# Reading an antibody interface on a MarR family regulator

Let us begin with a tryptophan, flanked in sequence by two aspartates. It belonged to an acid-rich site on our target, a MarR family transcriptional regulator from Halobacteriales, and facing it was an antibody Fv. Every structure and binding outcome here was computed, and none was measured in an experiment.

Target: MSANSKRSDWDSVESLDWMLSVDDRLLTYFGKHGPGLCPEAAGMLGLHVSFAEKRCETLCDHGFLRKCNTRYHLTDIGQQYLDTDE

Starting design: VH: QVQLQESGPGLVKPSETLSVTCTVSGGSVDAPFAYWGWIRQPPGKGLEWIGSIYHRGKTKYNPSLKSRVTISVDTSKNQFSLKLSSVTAADTAVYYCARGDKLLNSDSVIELTKYLQHWGQGTLVTVSS VL: DIQMTQSPSTLSASVGDSVTITCRASQSISSDLAWYQQKPGKAPKLLIYKASSLQSGVPSRFSGSGSGTEFTLTISSLQPDDFATYYCQQTKSKLLTFGQGTKLEIK

In silico complex, binder last:
């Protein structure tokens, strides 16, 4: 990893326009129930498992979830997302 | 690119309910990163925030208007709406809808913006007998 | 509620001038302030967020500064397109409030 990037946080902003409303529901699920399997979340949310897995992987790619031993964990970024509605 | 368009009645009689609808295109009204607001401006006067709604349905209203205001979302039409009850001539204004976004900065700290990046063109509503 | 007071209410200037508009908050809002430009018959346009950050597409002759309770918008080398009304808005509270506006008129 490069240690040379020292720019101020306020000079770079990333849009969340990639996010679907189902992604919000998945993050809310893992925030409420803790780390879990995507098929469990899909079942509770009424989603096809393959679709839910694709969205969970997308959330991992963007740093909102991390996958550990087949379970998805909410990251600090994911928790901050859930907290910003206040 | 997100575009907002207000549709309103033009004229409302005193004591009736004012209703304005904002149609969203180039984006979704239930986008999880969005913050939807209503702002009004009496002719020749300043801007007054009426209220806002988040994608999860949480609302915040201007305390001076709170008892008369309802903001709602219709996802099937990709719209959000304002209802203002018991109107008087003081409610004559241009009504604007607007959108602000949640943002992720380079430190990966999500900050809700409360400033409004996208605005509709506004619609004049006159309260008169 | 956080009250926002702008000064002056009206400002006359010529093309090429530099002008400063001031916004005062009734309590500290850190750097949580936005500036908007509004031309007659048009919706407001966001110019500056977080007191000093320039919104994309806004000319660099616009600049913002301040923190706490005192904030300024500076427009250097005024262009004909800059004659408009300017509003500040605090972004600290979930109850949004705007300043009353400053009308910038051609002298």
């Amino acid at each position: 990893m490069s240690a040379n990037s020292k720019r101020s946080d306020w000079d770079s902003v990333e849009s969340l326009d990639w996010m679907l409303s189902v992604d919000d529901r998945l993050l809310t699920y893992f925030g409420k129930h803790g780390p879990g399997l995507c098929p469990e979340a899909a079942g509770m949310l009424g989603l096809h498992v393959s679709f839910a897995e694709k969205r969970c992987e997308t959330l991992c790619d963007h740093g909102f979830l991390r996958k550990c031993n087949t379970r998805y964990h909410l990251t600090d970024i994911g928790q901050q997302y859930l907290d910003t509605d206040e | 690119q997100v575009q907002l368009q207000e549709s309103g009645p033009g004229l409302v009689k005193p004591s009736e309910t004012l209703s304005v609808t904002c149609t969203v295109s180039g984006g979704s009204v239930d986008a999880p990163f969005a913050y939807w607001g209503w702002i009004r401006q009496p002719p020749g006067k300043g801007l007054e925030w009426i209220g806002s709604i988040y994608h999860r349905g949480k609302t915040k209203y201007n305390p001076s208007l709170k008892s008369r205001v309802t903001i709602s979302v219709d996802t099937s039409k990709n719209q959000f709406s304002l209802k203002l009850s018991s109107v008087t001539a003081a409610d004559t204004a241009v009504y604007y809808c607007a959108r602000g976004d949640k943002l992720l900065n380079s430190d990966s700290v999500i900050e809700l913006t409360k400033y409004l990046q996208h605005w509709g063109q506004g619609t004049l509503v006159t309260v008169s007998s | 509620d956080i009250q926002m007071t702008q000064s002056p209410s009206t400002l006359s200037a010529s093309v090429g001038d530099s002008v400063t508009i001031t916004c005062r908050a009734s309590q500290s809002i850190s750097s949580d302030l936005a500036w908007y430009q509004q031309k007659p018959g048009k919706a407001p346009k966001l110019l500056i967020y977080k007191a000093s950050s320039l919104q994309s597409g806004v000319p660099s002759r616009f600049s913002g500064s301040g923190s706490g309770t005192e904030f300024t918008l500076t427009i250097s080398s005024l262009q004909p397109d800059d004659f408009a009304t300017y509003y500040c808005q605090q972004t600290k509270s979930k109850l949004l409030t705007f300043g009353q506006g400053t009308k910038l008129e051609i002298k």

Numbering runs sequentially along each chain. Residues marked VH or VL are the antibody's, all changes were in VH, and unmarked contact partners are the target's. At the start, CDR-H3 reached across the target's D9 to E14 and a patch around Y81, CDR-H1 lay along L16 to D24, and CDR-H2 met D24, D85 and E86. Each candidate was built on the best design so far, which I call the reference.

## 1. VH S106T and L112F

Against the reference, S106T with L112F likely tied on binding, and neither was kept. In CDR-H3, VH S106 had hydrogen-bonded to D9 and S12, while VH L112 grazed T84. Threonine preserved the hydroxyl, but the pose was too uncertain to show whether those bonds survived.

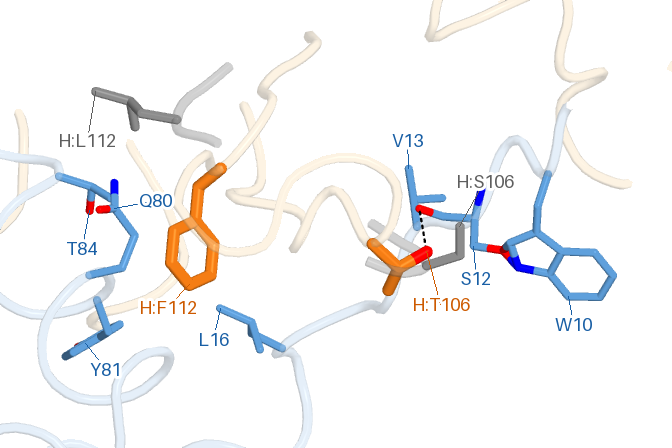
VH S106T and L112F near the target's W10, S12 and T84, with old side chains gray, new ones orange and target residues blue. Here and below, any dashes link polar atoms that lie close in one sampled model; the discussion ignores those that don't recur across predictions.

## 2. VH L104I and E111H

Per the model, binding after L104I and E111H moved downward. In CDR-H3, VH L104 had paired backbones with E14, and VH E111 had rested against W10. Isoleucine's branching might have disturbed that pairing, but without a reliable pose neither change could be singled out.

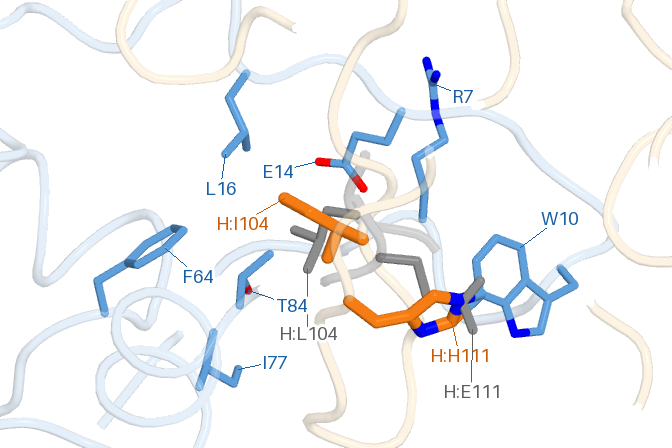
VH L104I and E111H with the target's W10 and E14.

## 3. VH P32R and S106V

Binding was evaluated for P32R with S106V, which were predicted to hurt it. VH P32, in CDR-H1, had nestled against M19, L20, S21 and D24. Arginine added bulk there, and valine removed the hydroxyl facing D9. Either could have mattered, and the new contacts were unresolved.

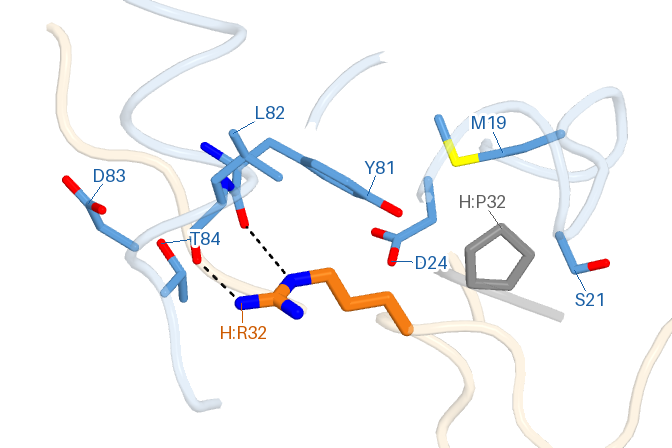
VH P32R with the target's M19, S21 and D24.

## 4. VH A31V and V109T

A31V with V109T likely won on binding, and this candidate became the reference. The direct contacts hardly explained it: VH 31, in CDR-H1, had no steady partner before or after, and VH 109, in CDR-H3, still only brushed Q80. The effect may have been indirect, since the VH S108 backbone gained a hydrogen bond to Q80 and VH I110 settled against it, although VH H55 lost its bond to D24.

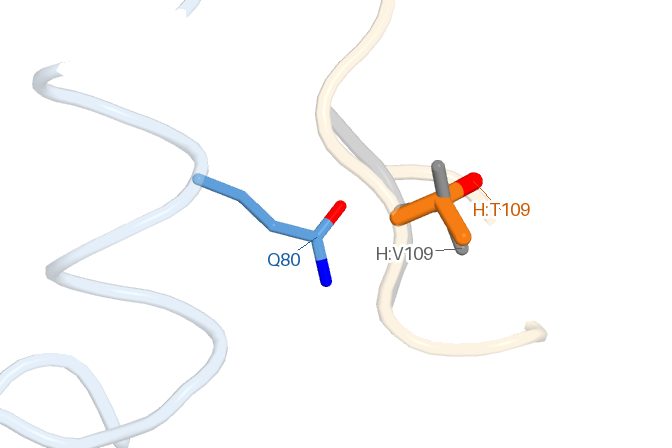
VH V109T beside the target's Q80.

## 5. VH K60H

After K60H, modelled binding fell. This CDR-H2 lysine had no stable contact, and histidine merely skimmed E86, while the bond from VH S108 to Q80 disappeared. Giving up positive charge near an acidic tail may have contributed.

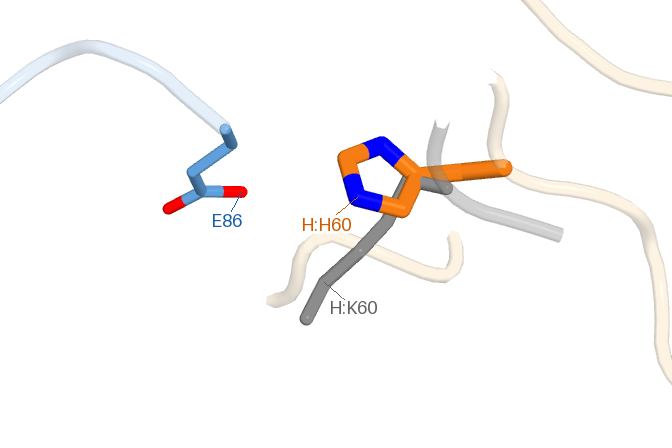
VH K60H near the target's E86.

## 6. VH N105L

Next came N105L, which was predicted to hurt binding. In CDR-H3, asparagine had lightly met V13, and leucine only glanced off S12 and V13. The pose shifted, parting VH S108 from I77 and VH I110 from T84. The hydrophobic side chain apparently gained little and unsettled the loop.

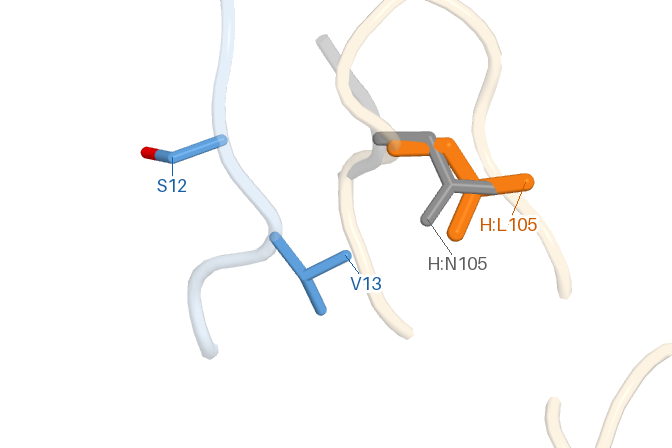
VH N105L with the target's S12 and V13.

## 7. VH S108G and E111D

Against the reference, S108G with E111D likely lost on binding. VH S108 had leaned on I77 and bonded to Q80, whereas glycine scarcely reached either. At VH 111, neither acid held a steady contact. A looser CDR-H3 was plausible, but the two effects could not be separated.

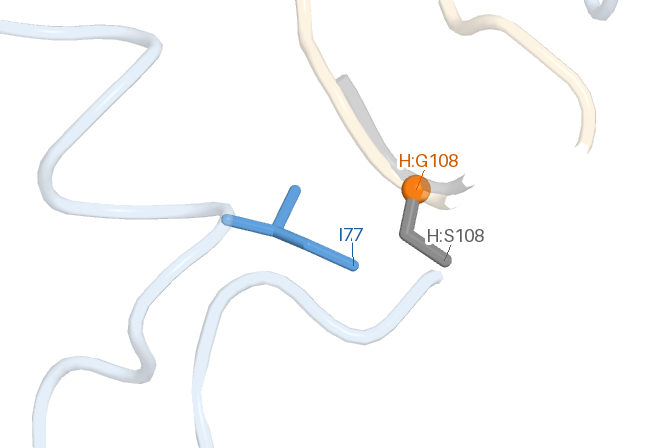
VH S108G beside the target's I77.

## 8. VH Y54E and L103E

Per the model, binding after Y54E and L103E dropped steeply, and no dependable pose emerged. VH Y54, in CDR-H2, had lain against D85, and VH L103, in CDR-H3, against V13. Replacing both with carboxylates probably sacrificed packing and invited repulsion from this acidic surface.

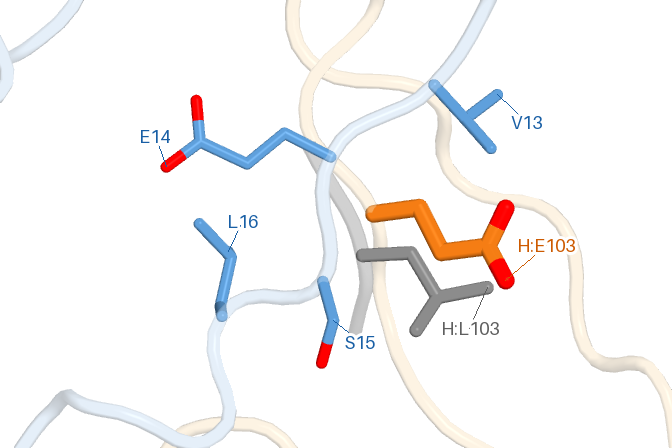
VH L103E with the target's V13, E14 and L16.

## 9. VH S108G and K114R

S108G with K114R was predicted neither to help nor to hurt binding, so the reference stood. Glycine again loosened contact with I77 and Q80, and VH 114, in CDR-H3, had no lasting partner as either residue. Salt bridges reshuffled around D85 and E86. Compared with candidate 7, this suggested that the accompanying change mattered.

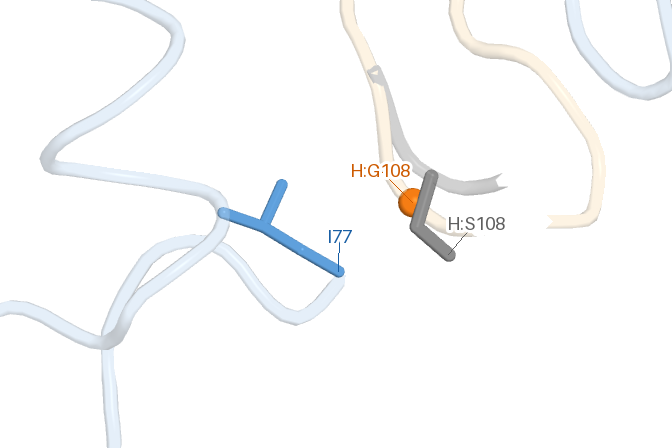
VH S108G with the target's I77.

## 10. VH R56Y and I110V

R56Y with I110V likely lost heavily on binding. VH R56, in CDR-H2, had formed salt bridges with D24 and D85, and VH I110 had fitted against F64, Q80, Y81 and T84. Tyrosine removed the charge and valine shortened the hydrophobic reach. Both were plausible costs, though the resulting pose was unclear.

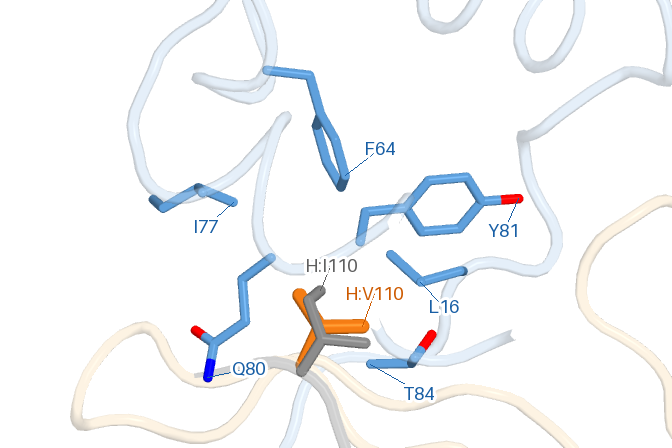
VH I110V among the target's F64, Q80, Y81 and T84.

## 11. VH F33K

With F33K, computed binding moved downward. The CDR-H1 phenylalanine had covered L16 and D17. Lysine kept L16 but reached toward Y81, T84 and E86, and the pose shifted, breaking the salt bridges from VH R56 and VH K102 to D85. Positive charge seemed a poor substitute for the ring.

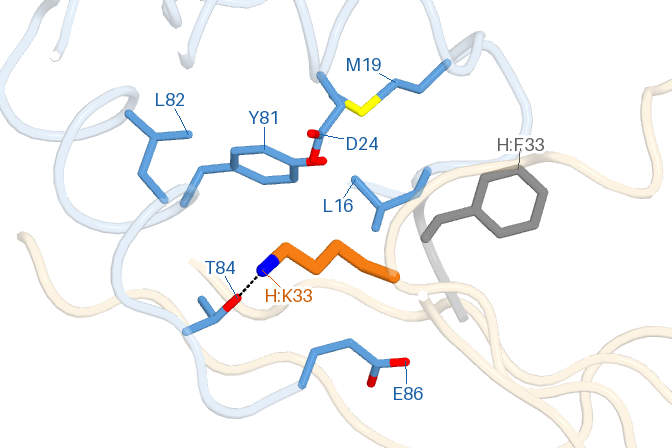
VH F33K with the target's L16, Y81, T84 and E86.

## 12. VH P32T

Binding was evaluated for P32T, which was predicted to hurt it severely. Proline had sat against M19, L20 and S21, while the threonine design could not be placed reliably. Taken with candidate 3, this suggested that proline's compact, rigid ring held CDR-H1 in a suitable shape.

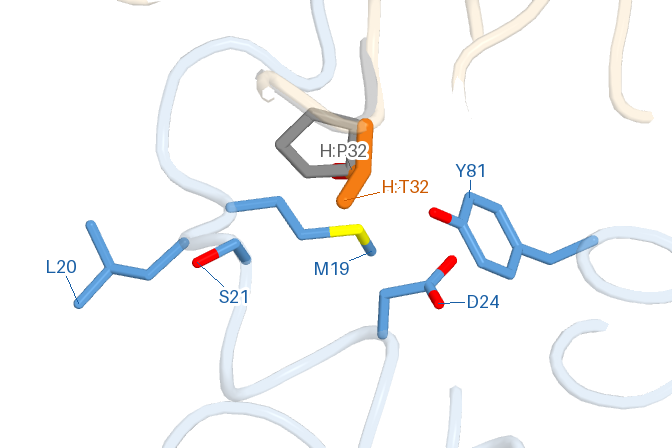
VH P32T with the target's M19, L20 and S21.

## 13. VH F33L and N105S

F33L with N105S likely lost to the reference on binding. Leucine left L16 and D17 for Y81, and serine gave up asparagine's faint contact with V13. As with F33K, VH K102 lost its bridge to D85. That echo pointed to the missing ring, although N105S could have shared the cost.

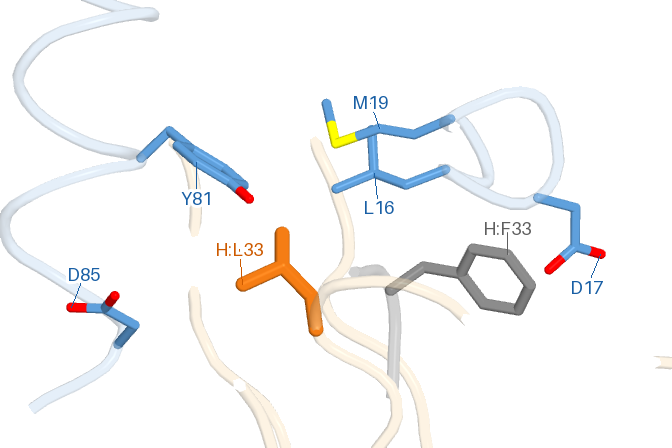
VH F33L with the target's L16, D17 and Y81.

## 14. VH D107A

Per the model, binding after D107A moved upward, giving a new reference. This CDR-H3 aspartate had no steady contact, and in the starting design it had sat close to the like-charged D9. Alanine tucked against D9, probably because the repulsion was gone. VH K102 also gained contact with Y81 and a hydrogen bond to T84.

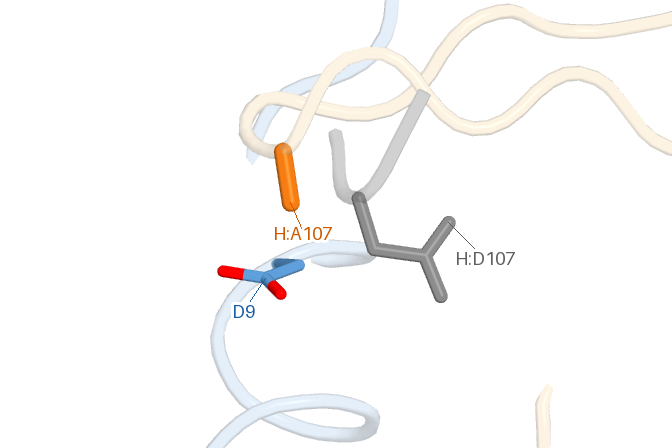
VH D107A beside the target's D9.

## 15. VH L112V

Then came L112V, which was predicted to hurt binding. Leucine had only grazed T84, whereas valine pressed against it, and VH L104 regained side contact with E14. These added contacts did not explain the decline.

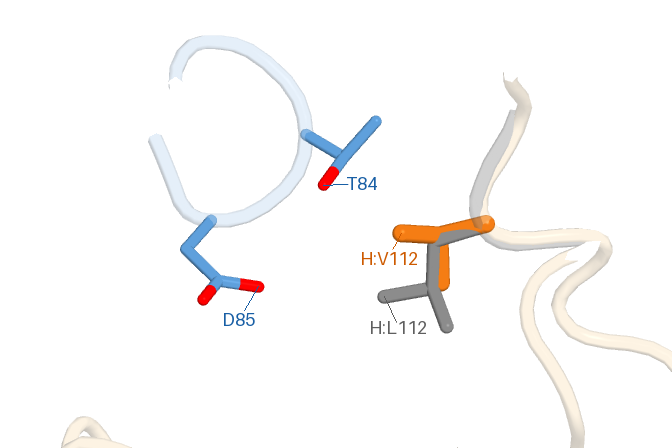
VH L112V with the target's T84 and D85.

## 16. VH S106N

Against the reference, S106N likely lost on binding. Asparagine kept the backbone pairing with S12 and touched D9, but lost serine's hydrogen bonds to the D9 backbone. VL Y49 and VL S53 also lost bonds to W10 and D11. With threonine in a tying candidate and valine in a losing one, a small hydroxyl side chain seemed the best fit.

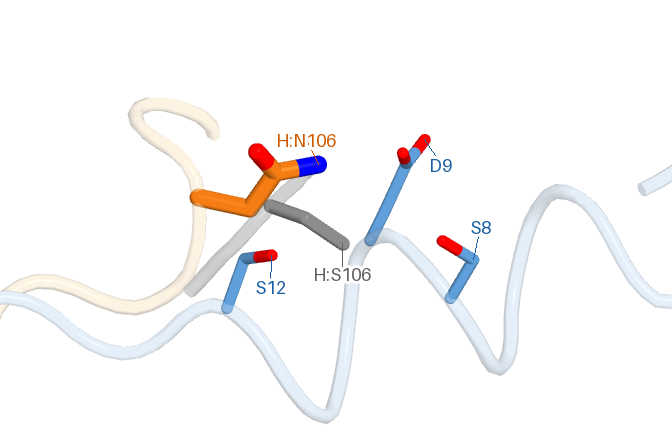
VH S106N with the target's S8, D9 and S12.

## 17. VH K58R and K114R

After K58R and K114R, modelled binding rose, and both were kept. In CDR-H2, VH K58 had just brushed D85, whereas arginine lay against E86 and bonded to its backbone. VH R114 bonded to the D85 backbone, where lysine had found no steady partner. Arginine's broad hydrogen-bonding head plausibly suited this tail, though neither change was tested alone.

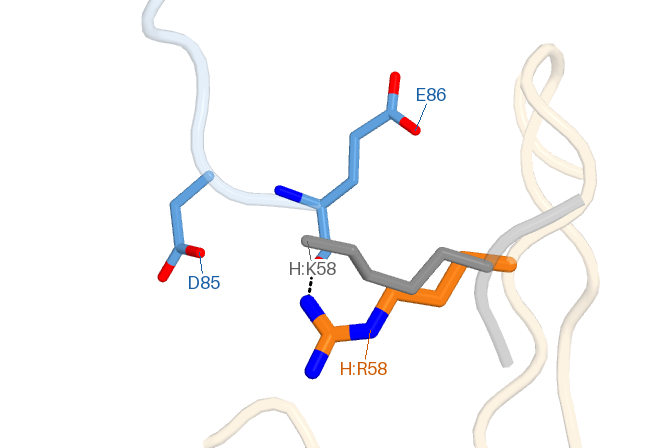
VH K58R with the target's D85 and E86.

## The resulting design

That candidate was the overall best, carrying VH A31V, K58R, D107A, V109T and K114R. Its predicted binding was far better than the start's, with moderate confidence in the interface.

Final design: VH: QVQLQESGPGLVKPSETLSVTCTVSGGSVDVPFAYWGWIRQPPGKGLEWIGSIYHRGRTKYNPSLKSRVTISVDTSKNQFSLKLSSVTAADTAVYYCARGDKLLNSASTIELTRYLQHWGQGTLVTVSS VL: DIQMTQSPSTLSASVGDSVTITCRASQSISSDLAWYQQKPGKAPKLLIYKASSLQSGVPSRFSGSGSGTEFTLTISSLQPDDFATYYCQQTKSKLLTFGQGTKLEIK

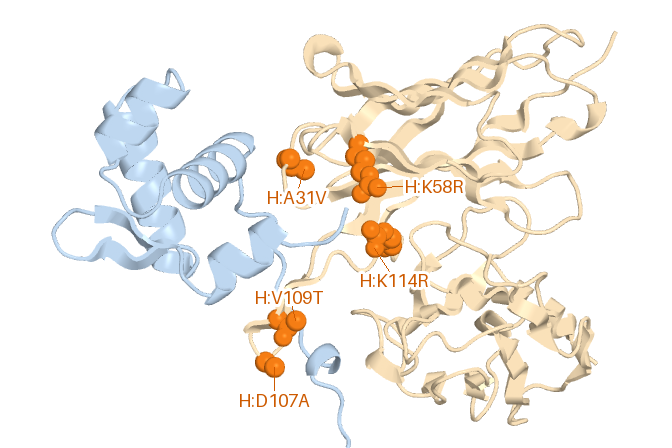
The final complex, with the target pale blue, the antibody pale orange and changed side chains as orange spheres.

## What this target wants

The predictions favored a proline at VH 32 against M19 to S21, and an aromatic ring at VH 33 over L16 and D17. Along the target's D9 to E14, they favored backbone pairing from VH L104 and S106, a small hydroxyl at VH 106 and a small neutral residue at VH 107. W10 was cradled by CDR-H3 with VL Y49, K50 and S53, although those VL residues were never varied.

On evidence from paired changes, the predictions also favored hydrophobic side chains at VH 103 against V13 and at VH 110 against F64, I77 and Y81, along with arginine at VH 56 for D24 and at VH 58 and 114 for the acidic tail. The predictions argued against acids facing this acidic surface, against trading a well-seated ring for positive charge, and against assuming that an extra contact means stronger predicted binding.